Side-chain chemistry of a minibinder for a pentapeptide repeat protein

The target was a pentapeptide repeat-containing protein from Oceanispirochaeta.

Target sequence: MQNLNDPDMEDWEDEFFENIILTHSDLSGKTFQDCQFKSCRISDSLLRGSSFRNCLFEECELTLLKVDNAGFSNCQFTESMLQGINFSECNTPLFYPDFEKCEIRHCFFSNMDLKKKVFRDSKFQDCEFFRIDFREADFSRTAFSETPFSECDLRKANFTEARGYTIQPEQNKLRGAVFSYPDVTALLAPLGIVIKD

The site lay toward its C-terminus and comprised a short strand, nearby helical segments and the loops around them. The binder was an 82-residue minibinder.

Starting design: MDWVIDAELPDEEGGEPRYTVRITARRNPADPDRVDLRIRIRNKKTGGDLEIRAPVPAEGAEERARELIERLAPFARLVLPD

Computed backbone of the complex, before any changes:
Amino acid sequence: MQNLNDPDMEDWEDEFFENIILTHSDLSGKTFQDCQFKSCRISDSLLRGSSFRNCLFEECELTLLKVDNAGFSNCQFTESMLQGINFSECNTPLFYPDFEKCEIRHCFFSNMDLKKKVFRDSKFQDCEFFRIDFREADFSRTAFSETPFSECDLRKANFTEARGYTIQPEQNKLRGAVFSYPDVTALLAPLGIVIKD
Amino acid sequence: MDWVIDAELPDEEGGEPRYTVRITARRNPADPDRVDLRIRIRNKKTGGDLEIRAPVPAEGAEERARELIERLAPFARLVLPD
């Protein structure tokens, strides 16, 4: 089994990591390219300056990670849980992951270009999106709770079958965005208005 | 099975058309007893718009679409203001 804690191993390519459990670990500066992580749990760990390129995270749990200047370029998270991570501290030009069937809690995202990225079939709870370019992003079938979108560009974004979003239309760009009835009435929730059927 | 409705919505106060509404209907490939309505609402003055998708039963879908236009009129005023 690969030793991710080995301070002399900095670069990994085409590796498959399964059932890895790391806590209070230092992965700073390590690079991973074309790697797969399956059923891994990484918690309370440092990822400062780490780089993940073209990586797949499947059924993983990522919790309380310090991601200062980290990159997640063209990464895919599926059936995974991410909690308590301030992604705004990433090297944001190198942060453009996709999420599908994920649960994301207490995570903060800001000042990012996430055009056409995928966030579908997922759940965002107690998160925040601030000043993000989400043009043509896919949020279909995703549930939101306590997760405001502020100063985001949501033009042509797909919210079909999404629910619970907090989007003030005057604070976000919405031209061409797609929503589903009746959940689209959530756009009125910040105003305290209920539309009767 | 596919059809289109074009309509205009007045403001609440007096009936000059304020919004355009276009509903296109397509049969749901995964459920033939349902039709997917695509409702596009546009504020004629500002150009602000959005699209709303509403799956409805195939039987009576056109009547349901016309009912939805009426229900969405106050919503359009609040979400797509001048």

All structures and binding changes described here were predicted by computation, and none was observed experimentally. In each round, replacements were made in the best design so far, called the template, and the variant was compared with it. Residues numbered up to 82 refer to the binder, and those from 160 upward to the target.

1. E51T+F75L changed a glutamate in the binder's fourth strand and a phenylalanine in its helix. Neither had assignable contacts, since the starting design could not be placed reliably on the target. The variant looked like a far better binder in the prediction and became the template. Thr51 formed backbone hydrogen bonds with target Ala177 and Phe179 and rested against Val178, while Leu75 nestled among Val184, Leu187 and Leu188. Threonine favors strands and leucine suits an aliphatic patch, so either or both may have helped.

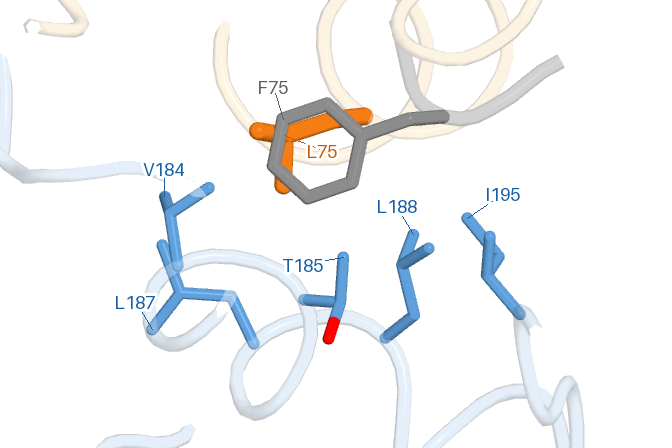
F75L near target Val184, Leu187 and Leu188, with the old side chain gray, the new one orange and target residues blue. Dashes in these pictures mark polar contacts in a single prediction; the text goes by what most predictions agree on, which may be fewer bonds.

2. R64K+R71P replaced two helix arginines that formed salt bridges with target Asp197; Arg71 also hydrogen-bonded to the Lys196 backbone. As a result, predicted affinity decreased sharply, and the template was kept. No dependable binding mode remained. Lysine preserves charge whereas proline disrupts helices, making R71P the likelier cause, although it was not tested alone.

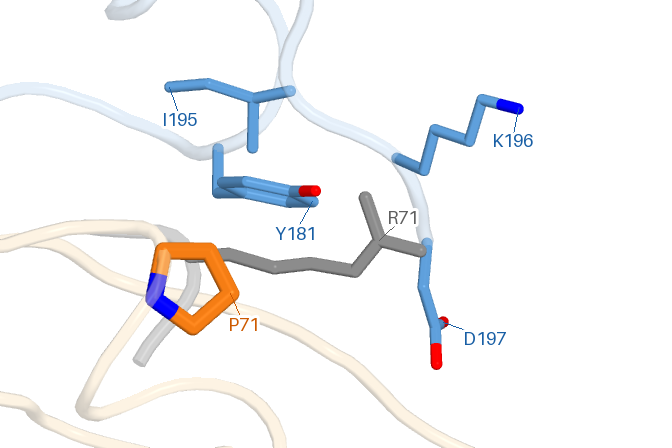
R71P beside target Tyr181, Lys196 and Asp197.

3. I52S altered a strand residue that lay against target Ser180, Tyr181 and Val184. For I52S, modelled binding was much lower, and Ile52 stayed. The variant had no clear position on the target, probably because small, polar serine could not cover the nonpolar surface that isoleucine had buried.

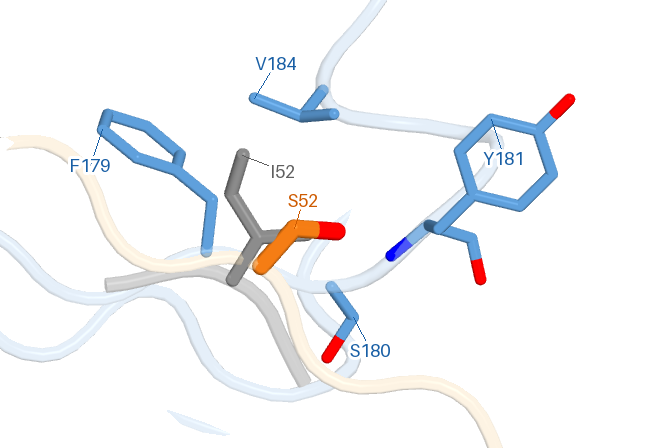
I52S laid onto the template's pose, with target Ser180, Tyr181 and Val184.

4. D49H+L50M changed Asp49, which hydrogen-bonded to the backbone of target Gly176, and Leu50, which contacted Phe179. Under these replacements, computed binding was essentially unaffected, and neither was carried forward. His49 kept the backbone pairing and leaned on Gly176, while Met50 still met Phe179. Both apparently filled the old roles.

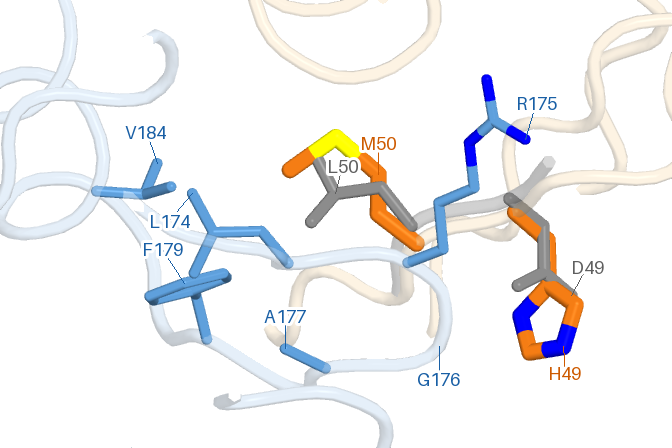
D49H+L50M alongside target Gly176 and Phe179.

5. D49E+R71L lengthened the acid beside target Gly176 and replaced the arginine that engaged Lys196 and Asp197. The variant was predicted to be a far worse binder than the template and was dropped. Glu49 retained only the backbone pairing, Leu71 merely grazed Tyr181, Ile195 and Asp197, and binder Glu67 now lay close to Asp197. Trading a salt bridge for repulsion plausibly hurt, though D49E may have contributed.

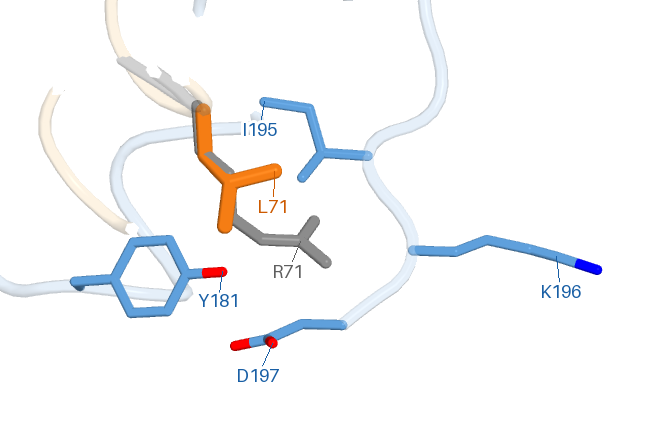
R71L near target Tyr181, Ile195 and Asp197.

6. A54Y enlarged a strand residue that only brushed target Tyr181. Predicted affinity held, and the template was unchanged. Tyr54 made fuller contact with Tyr181, but binder Arg64 lost its salt bridge to Asp197, so gain and loss may have cancelled.

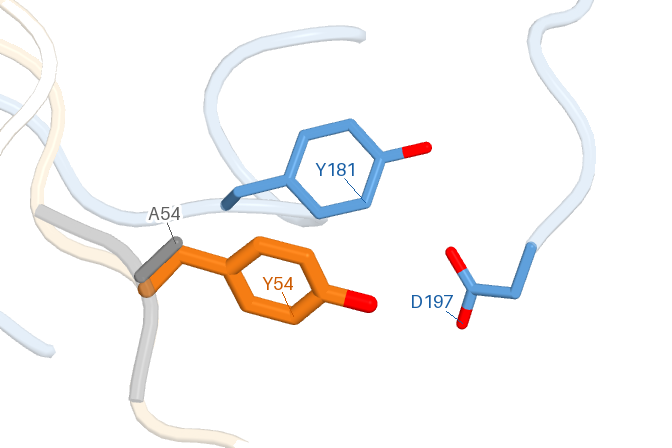
A54Y with target Tyr181 and Asp197.

7. L50F+L75R replaced the strand leucine on target Phe179 and the helix leucine among Val184, Leu187 and Leu188. For this pair, computed binding was far lower, so both leucines stayed. The complex could no longer be modelled with confidence. A charge in the hydrophobic patch was a likely cause, with the effect of Phe50 unresolved.

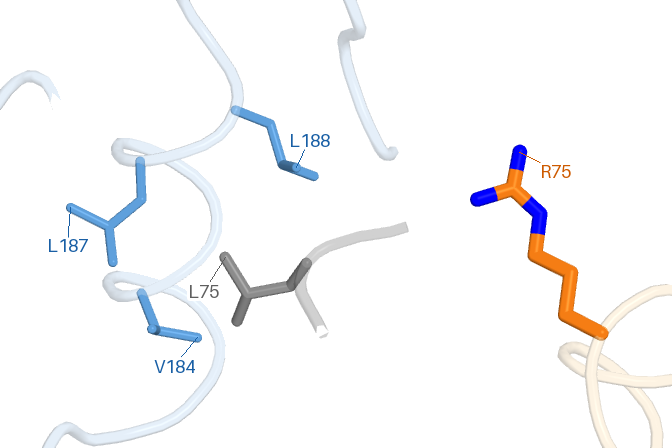
L75R laid onto the template's pose, with target Val184, Leu187 and Leu188.

8. D49E+R66A changed the aspartate paired with target Gly176 and a helix arginine with no consistent target contact. Under these replacements, predicted binding was much worse, and the variant was set aside. It lacked a reliable pose, so contacts could not explain the loss. D49E had also featured in round 5, which made it suspect, but it was never isolated.

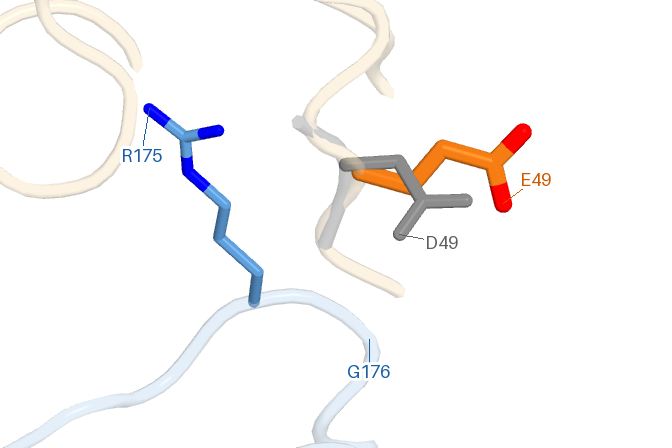
D49E next to target Arg175 and Gly176.

9. R71E reversed the charge of the helix residue that bonded to target Asp197 and the Lys196 backbone. The R71E variant looked like a better binder in the model and became the template. Glu71 lay against target Tyr181 and hydrogen-bonded to it. Binder Arg64 also gained a hydrogen bond to that tyrosine, while Leu72 lost contact with it. The new polar network apparently outweighed the lost salt bridge.

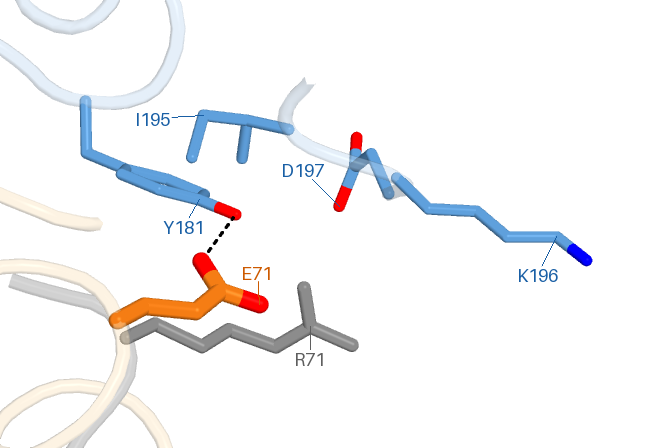
R71E among target Tyr181, Lys196 and Asp197.

10. L50R+L78I changed the leucine on target Phe179 and a helix leucine touching Pro169 and Leu191. As a result, expected affinity decreased greatly, and the template stood. No trustworthy pose emerged. Arginine may have suited the nonpolar contact poorly, and β-branched isoleucine is less favorable in helices than leucine.

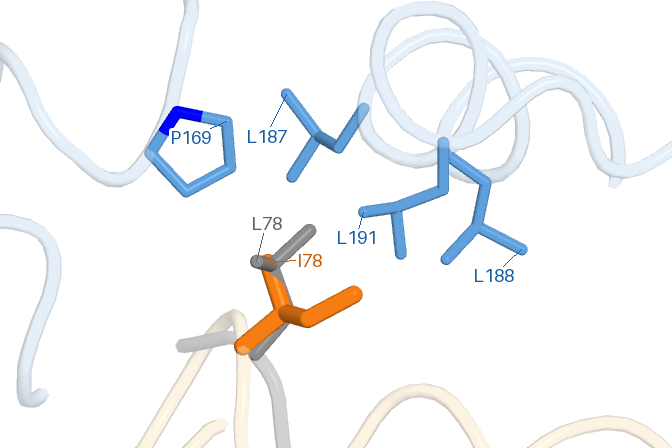
L78I laid onto the template's pose, near target Pro169 and Leu191.

11. G48M+P74Y enlarged a strand glycine that skimmed target Arg175 and a helix proline resting on Leu188. For G48M+P74Y, modelled binding was far lower, and neither replacement was kept. The binder's placement became uncertain. The added bulk may have crowded the interface, or the backbone may have depended on glycine or proline for its shape.

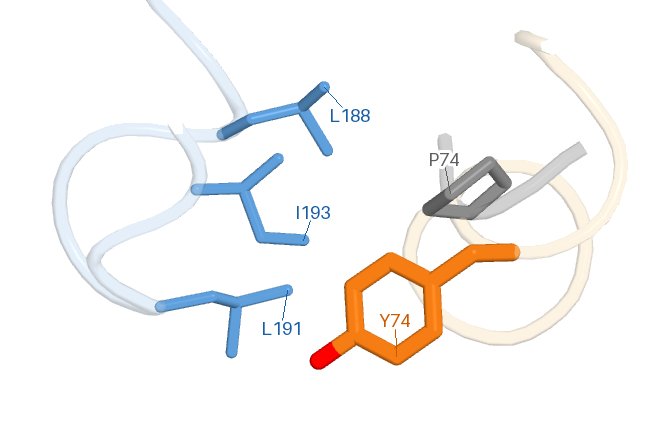
P74Y laid onto the template's pose, with target Leu188, Leu191 and Ile193.

12. L50I+L75E replaced the leucines facing target Phe179 and the Val184, Leu187 and Leu188 patch. Under this pair, predicted binding was much worse, leaving the template as it was. No well-defined complex was found. As in round 7, the cost of burying a charge at position 75 offered an explanation, though position 50 had again changed too.

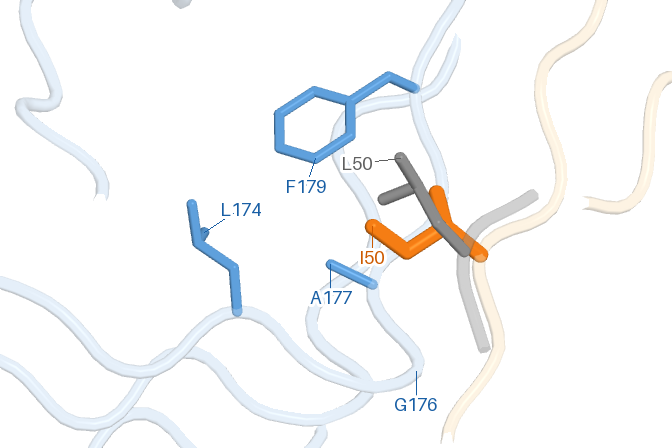
L50I laid onto the template's pose, near target Leu174 and Phe179.

13. L50M+R53H changed the leucine on target Phe179 and a strand arginine that touched Thr160 and Val178 while pairing with the backbone of Phe179 and Tyr181. The variant was predicted to be a better binder and became the template. Met50 stayed on Phe179, His53 kept the backbone bonds and Thr160 but released Val178, and binder Leu72 regained Tyr181. Because L50M had appeared in a neutral pair, R53H may have mattered more, but neither was isolated and the contacts explained little.

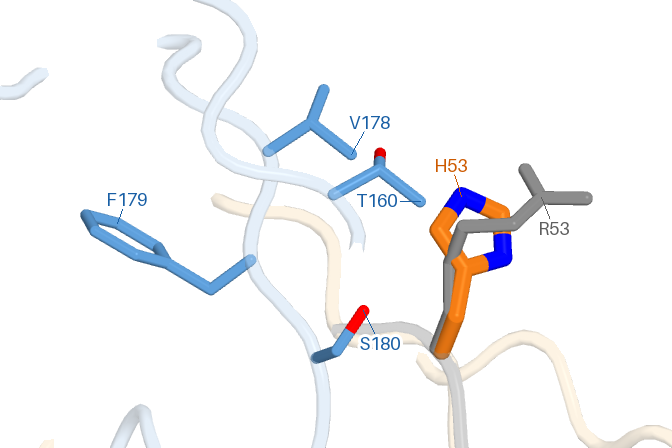
R53H with target Thr160, Val178 and Phe179.

14. R64M+E71D altered the two helix residues hydrogen-bonded to target Tyr181. Arg64 also formed a salt bridge with Asp197, and Glu71 touched Ile195. With these replacements, computed affinity decreased steeply, and the variant was discarded. Met64 made no lasting contact, and Asp71 reached only Ile195. Dismantling the polar network probably accounted for the loss.

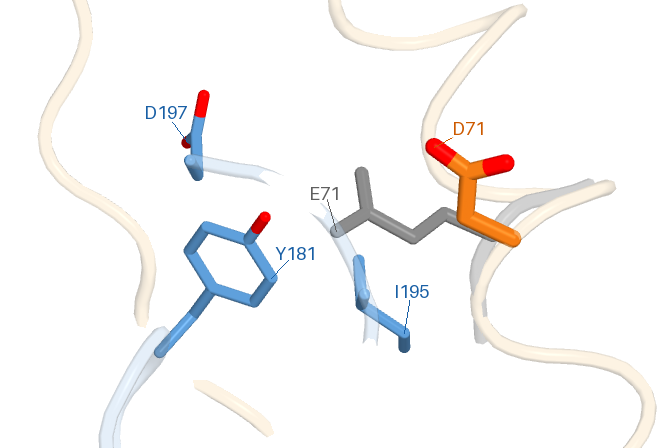
E71D beside target Tyr181, Ile195 and Asp197.

15. D49L+L75Y replaced the aspartate paired with target Gly176 and the leucine against Val184, Leu187 and Leu188. For this pair, expected binding was much lower, and the template was retained. The variant could not be positioned reliably. The start had also carried an aromatic residue at 75, suggesting that a ring fitted poorly there, although Leu49 could have shared responsibility.

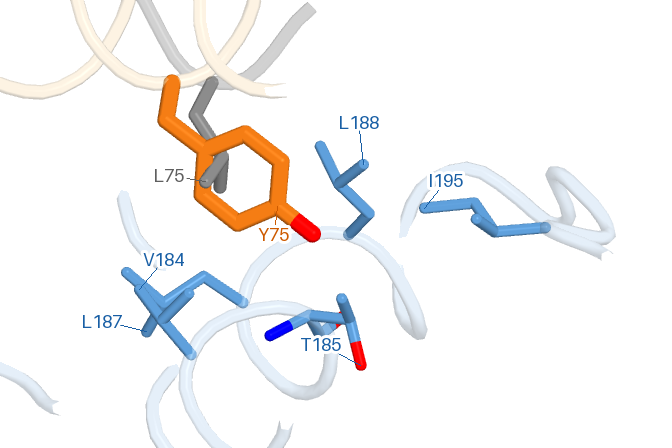
L75Y with target Val184, Leu187 and Leu188.

16. A54G+P74A trimmed residues that by then contacted target Tyr181 and Ile193, respectively. Under these replacements, modelled binding was far worse, and neither was adopted. No convincing pose remained. Lost nonpolar surface and a more flexible backbone were both plausible reasons.

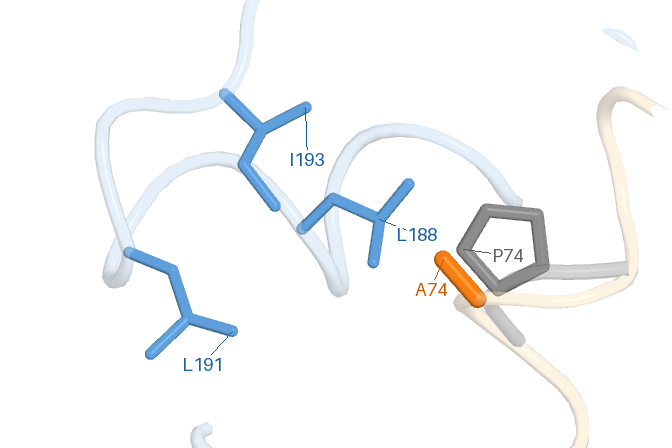
P74A near target Leu188, Leu191 and Ile193.

The best design overall came from round 13. It carried L50M+E51T+R53H+R71E+F75L, had a confidently modelled interface and was predicted to bind far better than the start.

Final design: MDWVIDAELPDEEGGEPRYTVRITARRNPADPDRVDLRIRIRNKKTGGDMTIHAPVPAEGAEERARELIEELAPLARLVLPD

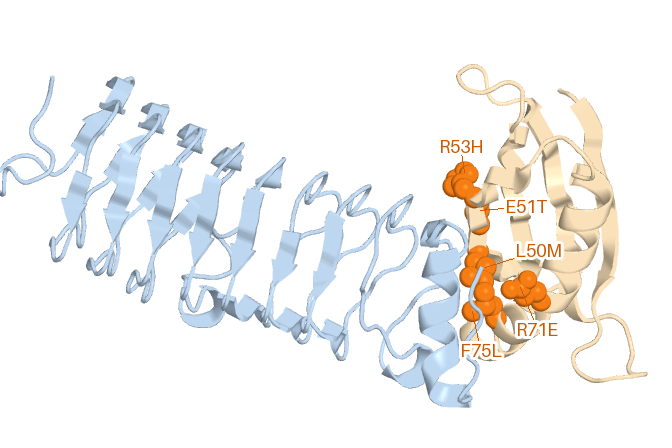
The whole final complex, with the target pale blue, the binder pale orange and side chains differing from the start as orange spheres.

The predictions favored a binder whose residues 49 to 53 paired backbone to backbone with target Gly176 to Tyr181. This strand did best with methionine at 50 against Phe179, threonine at 51, hydrophobic isoleucine at 52 and histidine at 53. On the helix, they favored leucine at 75 for the Val184, Leu187 and Leu188 patch, flanked by nonpolar Pro74, Leu78 and Val79. Long polar side chains completed the interface, with Arg64 and Glu71 both reaching target Tyr181 and Arg64 also pairing with Asp197.

The clearest replacement to avoid was serine at 52. On evidence from paired replacements only, the predictions also disfavored charged or aromatic residues at 75, loss of Pro74 or Arg64, glutamate at 49, and proline, leucine or the shorter aspartate at 71.